# Minibinder variants against a bacterial DUF1902 protein

An exposed β-strand edge poses an awkward chemical problem: its backbone groups give up water only if a partner offers well-aligned hydrogen bonds, and the partner's side chains must also suit the surrounding surface. In the target, a bacterial DUF1902 domain-containing protein, the strand at the site lay beside a helix bearing both hydrophobic and acidic residues.

Target sequence: MSQSFYVKAIWDAEASVWTSESNIQGLVLETATLAEFEAMARHFAPELLAENLGIKGHVPVRFEAAGGFDVIAA

Starting minibinder, 77 residues: GPLSVNIIFIRARSEEEAEERERRLRRMIEKLRRRFGEEEEPEPEIEVEVGEGYQVMRVIRLSRRVLRELERRYPRR

Modelled complex:
């Protein structure tokens, strides 16, 4: 296997959701929290790898997240 | 190659929002199929599961060309 897979969660501040960027074909996510994003990616990735790419078995997937947050210092 | 499966998980705030997102997805798919001349292909099947605060739309038998364009557009709109 020469291809490495990744899933990246990108915070969309205007929409207040985590959006997906991935080379796992068909994985399209929009979630309210990062925890939900990772859970859904883990849940659906196996089906998509098998159905769309013909890949089964143990598949390492690199997970990245990119976003920010505001704080109010007290 | 074979038609693909697209899974879209969307956090919907209400049944009305979920129905609107489903209608928007169906219209976008139909538009893209026409753009790519795929109207003679079998129509894609859309399976929808709605739960508490979420919606999953599983699209079956979508061509890879339409799938790639859909992935570029749907979550960013």
């Amino acid at each position: 296997m020469s291809q490495s897979f990744y899933v990246k969660a990108i915070w969309d501040a205007e929409a207040s959701v985590w959006t997906s960027e991935s080379n796992i074909q068909g994985l399209v996510l929009e979630t309210a929290t990062l925890a939900e994003f990772e859970a859904m990616a883990r849940h659906f990735a196996p089906e998509l790898l098998a159905e769309n790419l013909g890949i089964k078995g143990h598949v390492p997937v690199r997970f990245e997240a990119a976003g920010g947050f505001d704080v109010i210092a007290a | 190659g074979p038609l693909s499966v697209n899974i879209i998980f969307i956090r919907a705030r209400s049944e009305e929002e979920a129905e609107e997102r489903e209608r928007r997805l169906r219209r976008m798919i139909e538009k893209l199929r026409r753009r790519f001349g795929e109207e003679e292909e079998p129509e894609p099947e859309i399976e929808v599961e709605v739960g508490e605060g979420y919606q999953v739309m599983r699209v079956i038998r979508l061509s890879r060309r339409v799938l790639r364009e859909l992935e570029r557009r749907y979550p960013r709109r």

All structures and binding effects below were computed rather than measured, and may be mistaken. Each mutant was made from, and compared with, the best design so far. Mutated residues always belong to the binder, and target residues are labelled as such.

Mutant 1. E71->S removed a negative charge from helix 2. What E71 touched was unknown, because the starting design could not be placed reliably on the target. In this binder, the mutation did not appreciably alter predicted binding. The mutant's placement was also uncertain, and the starting design was kept.

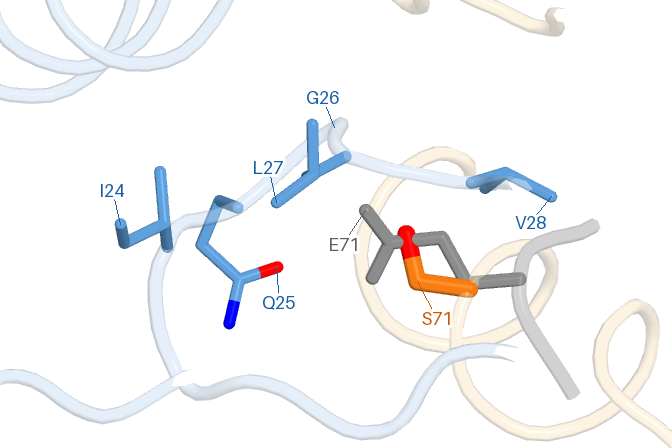
E71->S near target Q25, G26 and V28, with the old side chain in gray, the new one in orange and target residues in blue. Throughout, dashed lines are the polar contacts of just the one model drawn; the discussion ignores those that don't recur across predictions.

Mutant 2. I8->K/R58->A/R64->K added a charge to strand 1, removed one from strand 3 and exchanged basic residues in helix 2, all at positions without known contacts. The combination was predicted to impair binding. No dependable binding mode emerged to show which mutation was responsible.

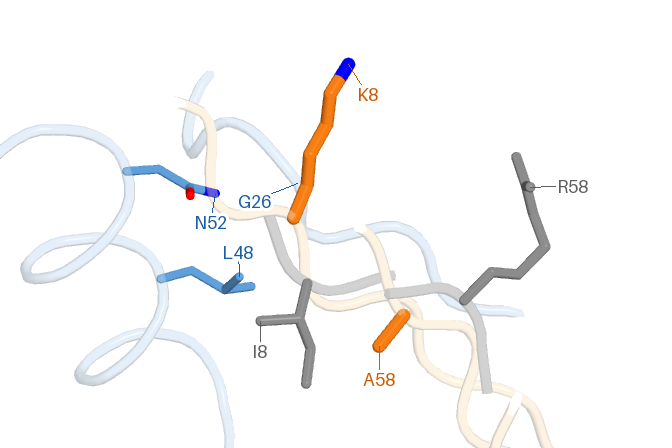
I8->K and R58->A with target G26, L48 and N52, the old binder overlaid on the new pose.

Mutant 3. R11->E/R21->K/R58->D replaced arginines in strand 1, helix 1 and strand 3, whose partners were unresolved. With these applied, modelled binding was reduced. The new contacts were unclear too, but turning two positive charges negative plausibly suited this glutamate-rich site poorly.

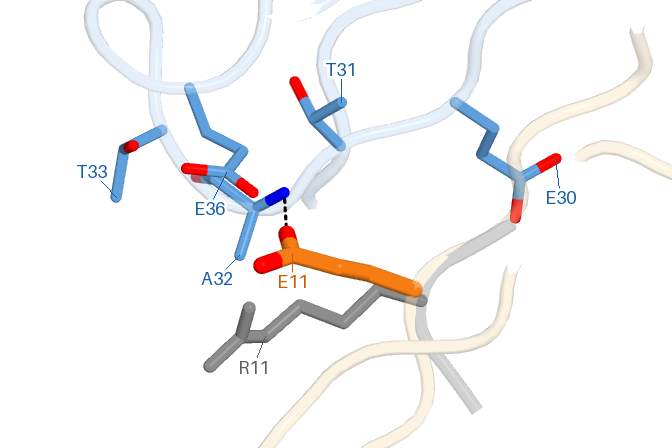
R11->E beside target E30, T31, A32, T33 and E36.

Mutant 4. V5->I/I8->P/R11->E changed three strand 1 residues with no established contacts. In this binder, the set lowered predicted binding, and docking remained ambiguous. Proline lacks a backbone NH and fits β-strands badly, so it may have contributed, although its effect was not isolated.

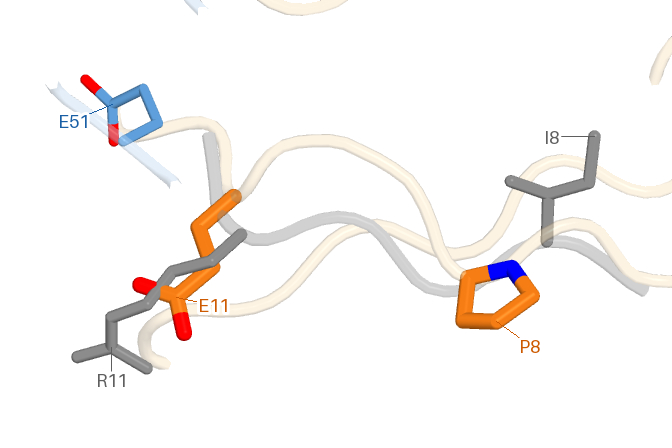
R11->E and I8->P with target E51, the old binder overlaid on the new pose.

Mutant 5. S4->G/I10->P/R21->K altered both ends of strand 1 and a position in helix 1, where the original interactions were unknown. Computed binding was impaired. There was no trustworthy interface to inspect, though a flexible glycine and a proline could each have destabilized the strand.

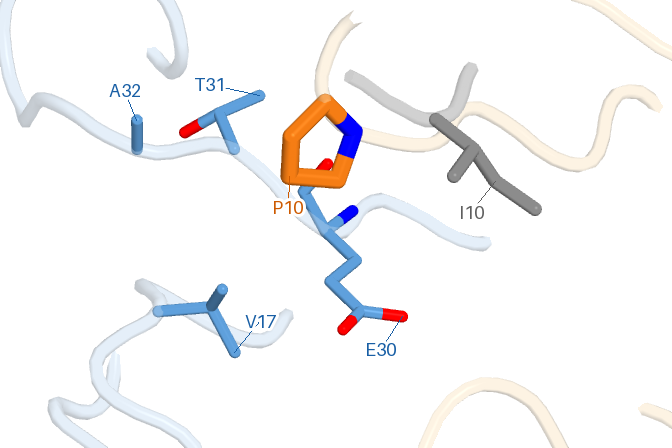
I10->P with target V17, E30, T31 and A32, the old binder overlaid on the new pose.

Mutant 6. I7->N exchanged a hydrophobic strand 1 residue, whose partners were undetermined, for a polar one of similar size. With it applied, binding was expected to weaken. The mutant had no settled position on the target, but the loss suggested that position 7 needed a nonpolar or strand-favoring side chain.

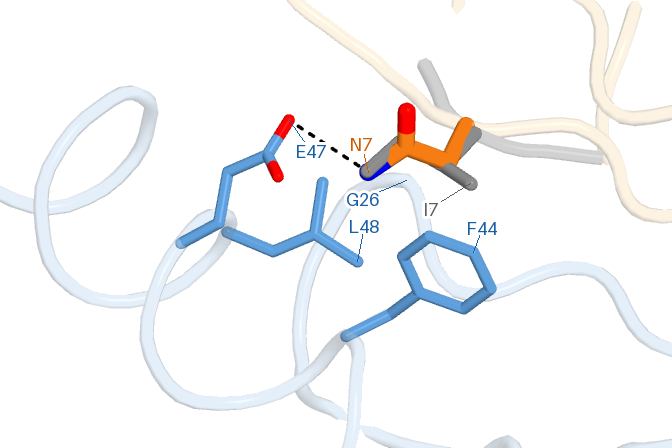
I7->N beside target G26, F44, E47 and L48.

Mutant 7. I8->P/F9->L/R21->K put a proline and a smaller hydrophobic residue into strand 1 and kept the charge in helix 1. No contacts could be assigned to the old residues. In this binder, the mutations reduced predicted binding. Distortion of the strand by proline was again possible, but the model was too uncertain to confirm it.

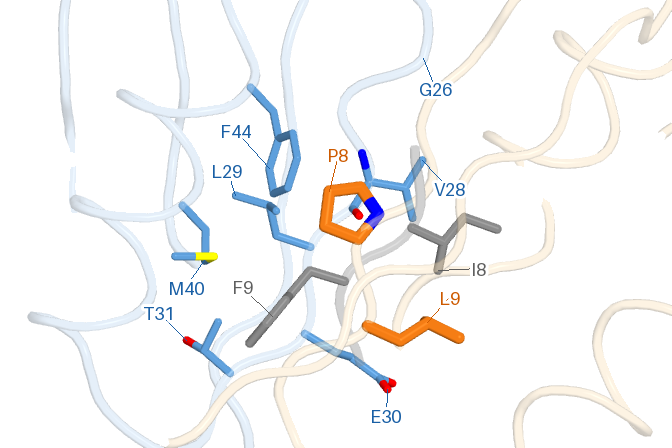
I8->P and F9->L near target V28, L29, E30, M40 and F44.

Mutant 8. V5->R introduced a long, charged side chain in strand 1, replacing a valine with unresolved surroundings. It impaired predicted binding, even though the site was acidic. No reliable contacts explained this, but extra positive charge was apparently not useful at just any position.

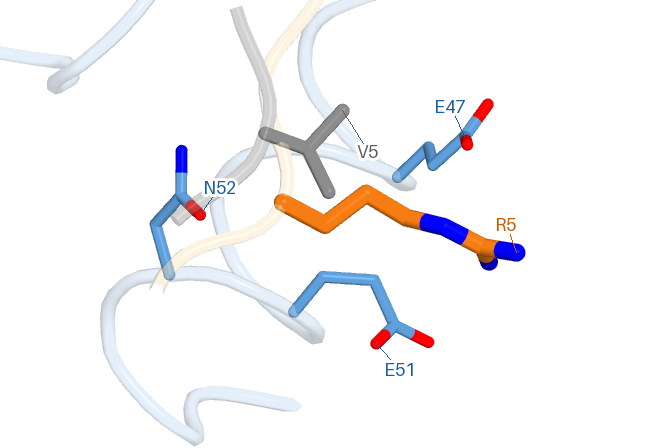
V5->R beside target E47, E51 and N52.

Mutant 9. I8->V/F9->S/R21->Y shrank two strand 1 side chains and placed an aromatic ring in helix 1, again without known prior contacts. With these applied, computed binding fell. The complex remained poorly defined, leaving the cause open.

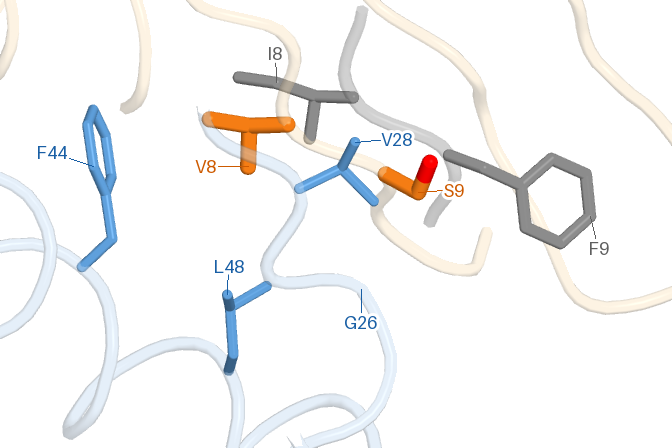
F9->S and I8->V with target G26, V28, F44 and L48, the old binder overlaid on the new pose.

Mutant 10. F9->P/R11->E/R21->H replaced a phenylalanine and two arginines whose roles were undetermined. In this binder, the combination weakened modelled binding. It gave no credible arrangement on the target, and either the proline or the loss of positive charge could have been to blame.

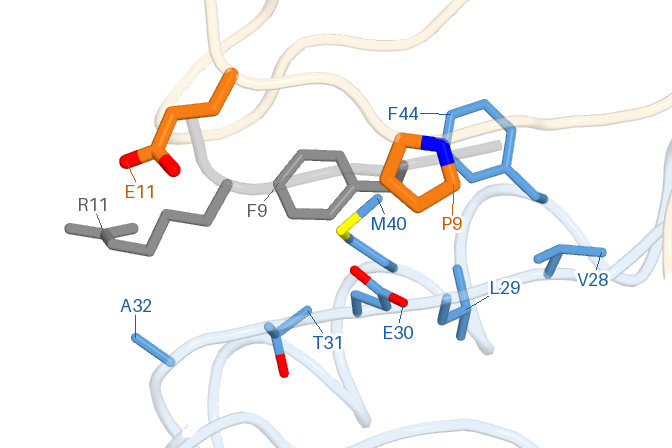
F9->P and R11->E near target V28, E30, A32, M40 and F44.

Mutant 11. V5->H/N6->H/I7->H placed consecutive histidines along a stretch of strand 1 with no assigned partners. The mutations were predicted to impair binding. Their contacts were uncertain, but the result agreed with mutants 6 and 8, which also made position 7 or 5 more polar.

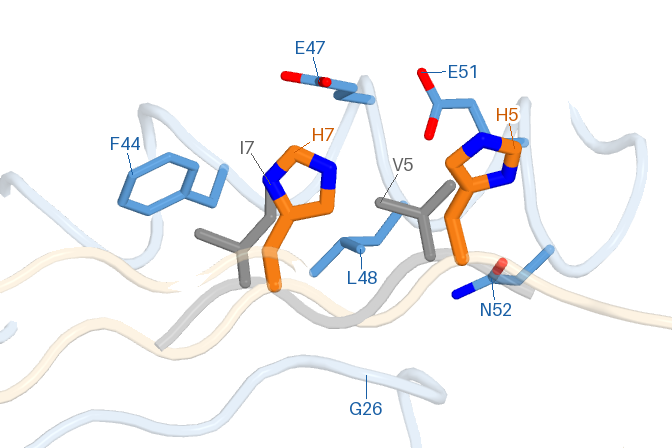
I7->H and V5->H beside target F44, E47, L48, E51 and N52.

Mutant 12. I8->P/F9->P/R11->E gave strand 1 adjacent prolines and a charge reversal, at positions whose contacts were still unknown. With these applied, expected binding declined. The binder could not be docked convincingly, and two prolines in a row were probably incompatible with a regular strand.

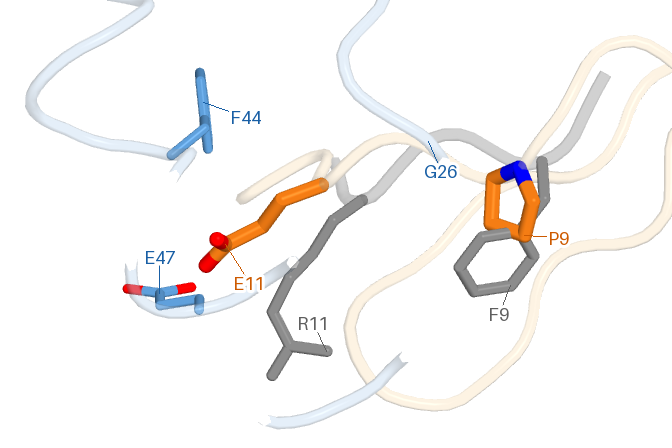
F9->P and R11->E with target G26, F44 and E47, the old binder overlaid on the new pose.

Mutant 13. L67->I changed the branching of a helix 2 side chain with no established target partner. In this binder, it left predicted binding about the same, and the interface remained unresolved. The starting design was still the best design so far.

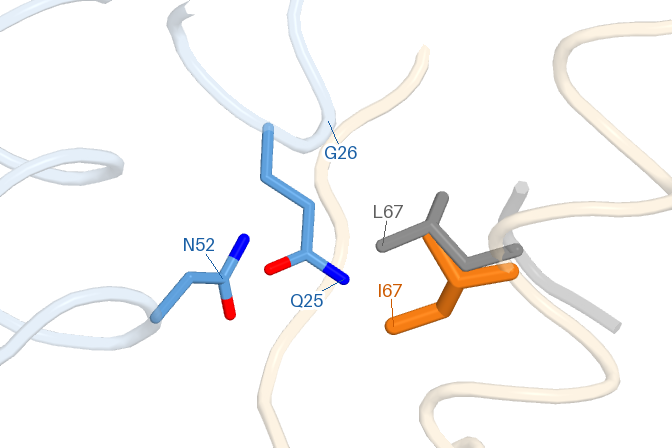
L67->I near target Q25, G26 and N52.

Mutant 14. F9->A/I10->A/I60->R trimmed two large side chains in strand 1 and added a positive charge to strand 3. None of the old residues had known contacts. The combination greatly improved predicted binding and became the best design so far, with a well-defined position on the target. Binder A9 formed backbone hydrogen bonds with target V28 and E30 and rested against target F44. Binder A10 lay against target E30, and binder R60 formed a salt bridge with target E47. Removing bulk probably let the two strands approach and pair, while the arginine complemented the acidic helix, but no mutation could be credited alone.

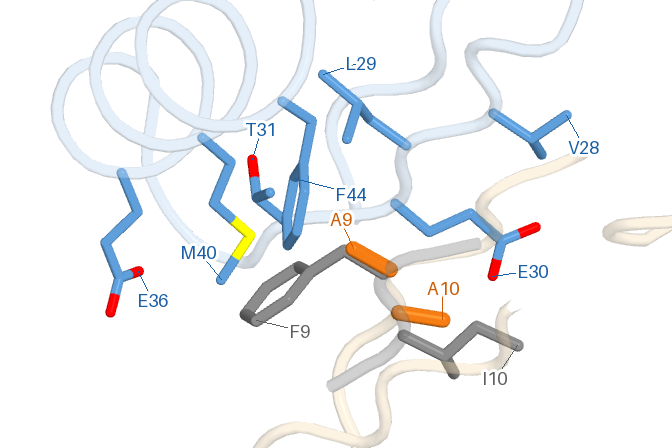
F9->A and I10->A beside target V28, L29, E30, M40 and F44.

Mutant 15. L67->A shortened the helix 2 leucine, which now sat against target Q25 and G26. With it applied, predicted binding was enhanced, and the mutation was carried forward. A67 only grazed target Q25, but binder S4 gained a hydrogen bond to that glutamine and binder E71 settled against target G26. In exchange, binder V5 and P75 lost contact with target E51 and V28, respectively, and binder N6 lost its hydrogen bond to the backbone of target G26. The smaller residue may have let the helix sit more comfortably against this target loop. The equally bulky isoleucine had made little difference, although in another background.

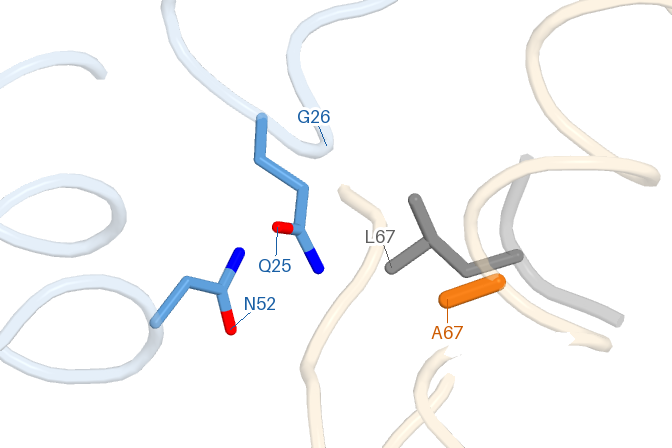
L67->A near target Q25, G26 and N52.

Mutant 16. A9->L/A10->K/R77->A enlarged two strand 1 residues and shortened the C-terminal one. A9 had paired with the backbone of target V28 and E30, A10 had touched target E30, and R77 had brushed target A15 and E30. In this binder, the set reduced predicted binding and was dropped. The binder moved: L9 lay against target E30 without the backbone bonds, while K10 paired with that glutamate's backbone and touched target V17, T31 and A32. A77 made no lasting contact. Binder L3 reached target Q25 and N52, binder S4 switched from target Q25 to E51, and binder V5 lost target L48 and N52. The strand seemed to have slid, perhaps because leucine did not fit where alanine had been.

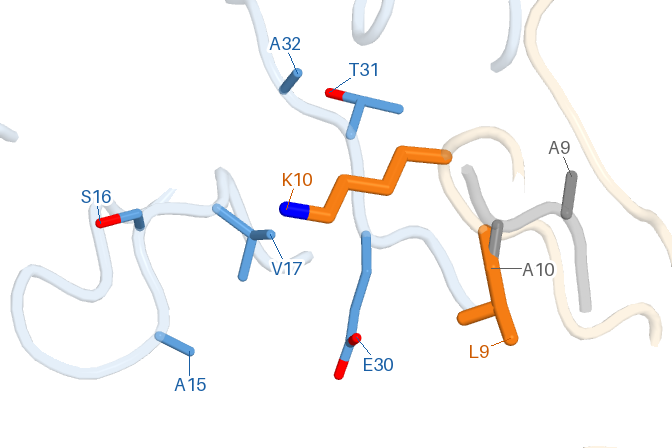
A10->K and A9->L with target V17, E30, T31 and A32, the old binder overlaid on the new pose.

Mutant 17. A9->L/A10->D/R73->L changed the same two alanines along the target strand, plus a helix 2 arginine with no persistent target contact. The combination hardly moved predicted binding and was not kept. The binder shifted again, with the same gains and losses at L3, S4 and V5, and L9 again rested on target E30. D10 touched target T31 and A32 and hydrogen-bonded to the backbone of the latter, despite lying near the like charge of target E36. A shift was therefore not necessarily costly. The contacts did not explain why this mutant fared better than mutant 16.

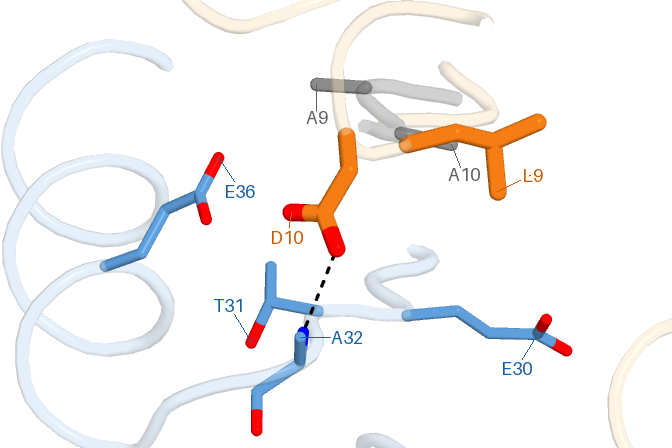
A10->D and A9->L with target E30, T31, A32 and E36, the old binder overlaid on the new pose.

Mutant 18. L3->E/N6->E/Y54->F added two acids near the N-terminus and removed a hydroxyl from strand 3. L3 had grazed target E51, and N6 had touched target G26. Y54 had lain against target T31, E36 and M40, hydrogen-bonding to that glutamate and to the backbone of target A32. With the mutations applied, modelled binding was reduced, and none was retained. F54 still touched target T31 and M40 but lost both hydrogen bonds. E3 found no stable partner, and E6 stayed against target G26. Binder V5 regained target E51, while the S4 and E71 contacts gained in mutant 15 disappeared. Both the missing hydroxyl and the added negative charge were plausible causes.

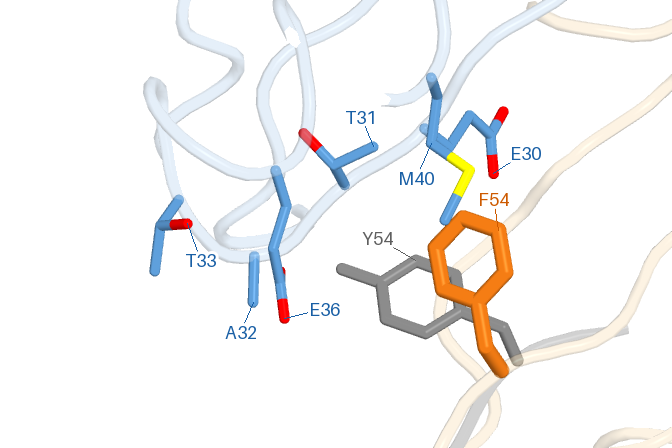
Y54->F beside target T31, A32, E36 and M40.

Mutant 19. I8->V removed a single carbon from a strand 1 side chain that had rested on target V28. In this binder, the mutation sharply reduced predicted binding. V8 took over the backbone bonds to target V28 and E30 that A9 had made, and touched target L29, M40 and F44. Binder L3, S4 and V5 changed contacts as in mutants 16 and 17. This suggested that the strand had slipped by one residue, possibly because valine fitted the space that A9 had occupied. Since mutant 17 shifted at little cost, movement alone did not explain the size of the loss.

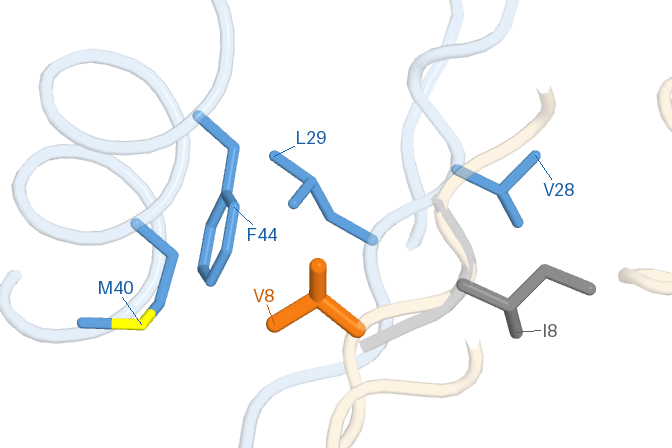
I8->V beside target V28, L29, M40 and F44.

The best design overall was mutant 15, which carried F9->A/I10->A/I60->R/L67->A. It had a confidently modelled interface and was predicted to bind far better than the start.

Final sequence: GPLSVNIIAARARSEEEAEERERRLRRMIEKLRRRFGEEEEPEPEIEVEVGEGYQVMRVRRLSRRVARELERRYPRR

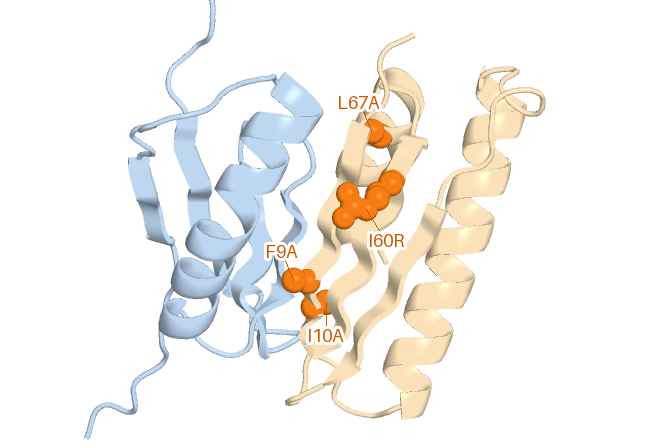
The whole final complex, with the target in pale blue, the binder in pale orange and side chains that differ from the start as orange spheres.

The predictions favored a binder that paired a strand with the target's strand edge, through backbone hydrogen bonds from binder I7, A9 and R11 to target G26, V28 and E30. Along that strand they favored hydrophobic residues at 5 and 7, against target L48 and F44, and isoleucine at 8, over target V28. Alanine suited positions 9 and 10, although larger residues were tolerated in one shifted arrangement.

Around the strand, the favored design placed binder V56 against target F44, a tyrosine at 54 to hydrogen-bond with target A32 and E36, and arginines at 58 and 60 to pair with target E47. Beside target Q25 and G26, it had a small residue at 67, with binder S4, R64 and E71 supplying hydrogen bonds. The predictions argued against polar replacements at 5 or 7 and against valine at 8. On the weaker evidence of combined mutations, they also disfavored prolines in strand 1, acids in place of R11 or R58, and removal of the Y54 hydroxyl.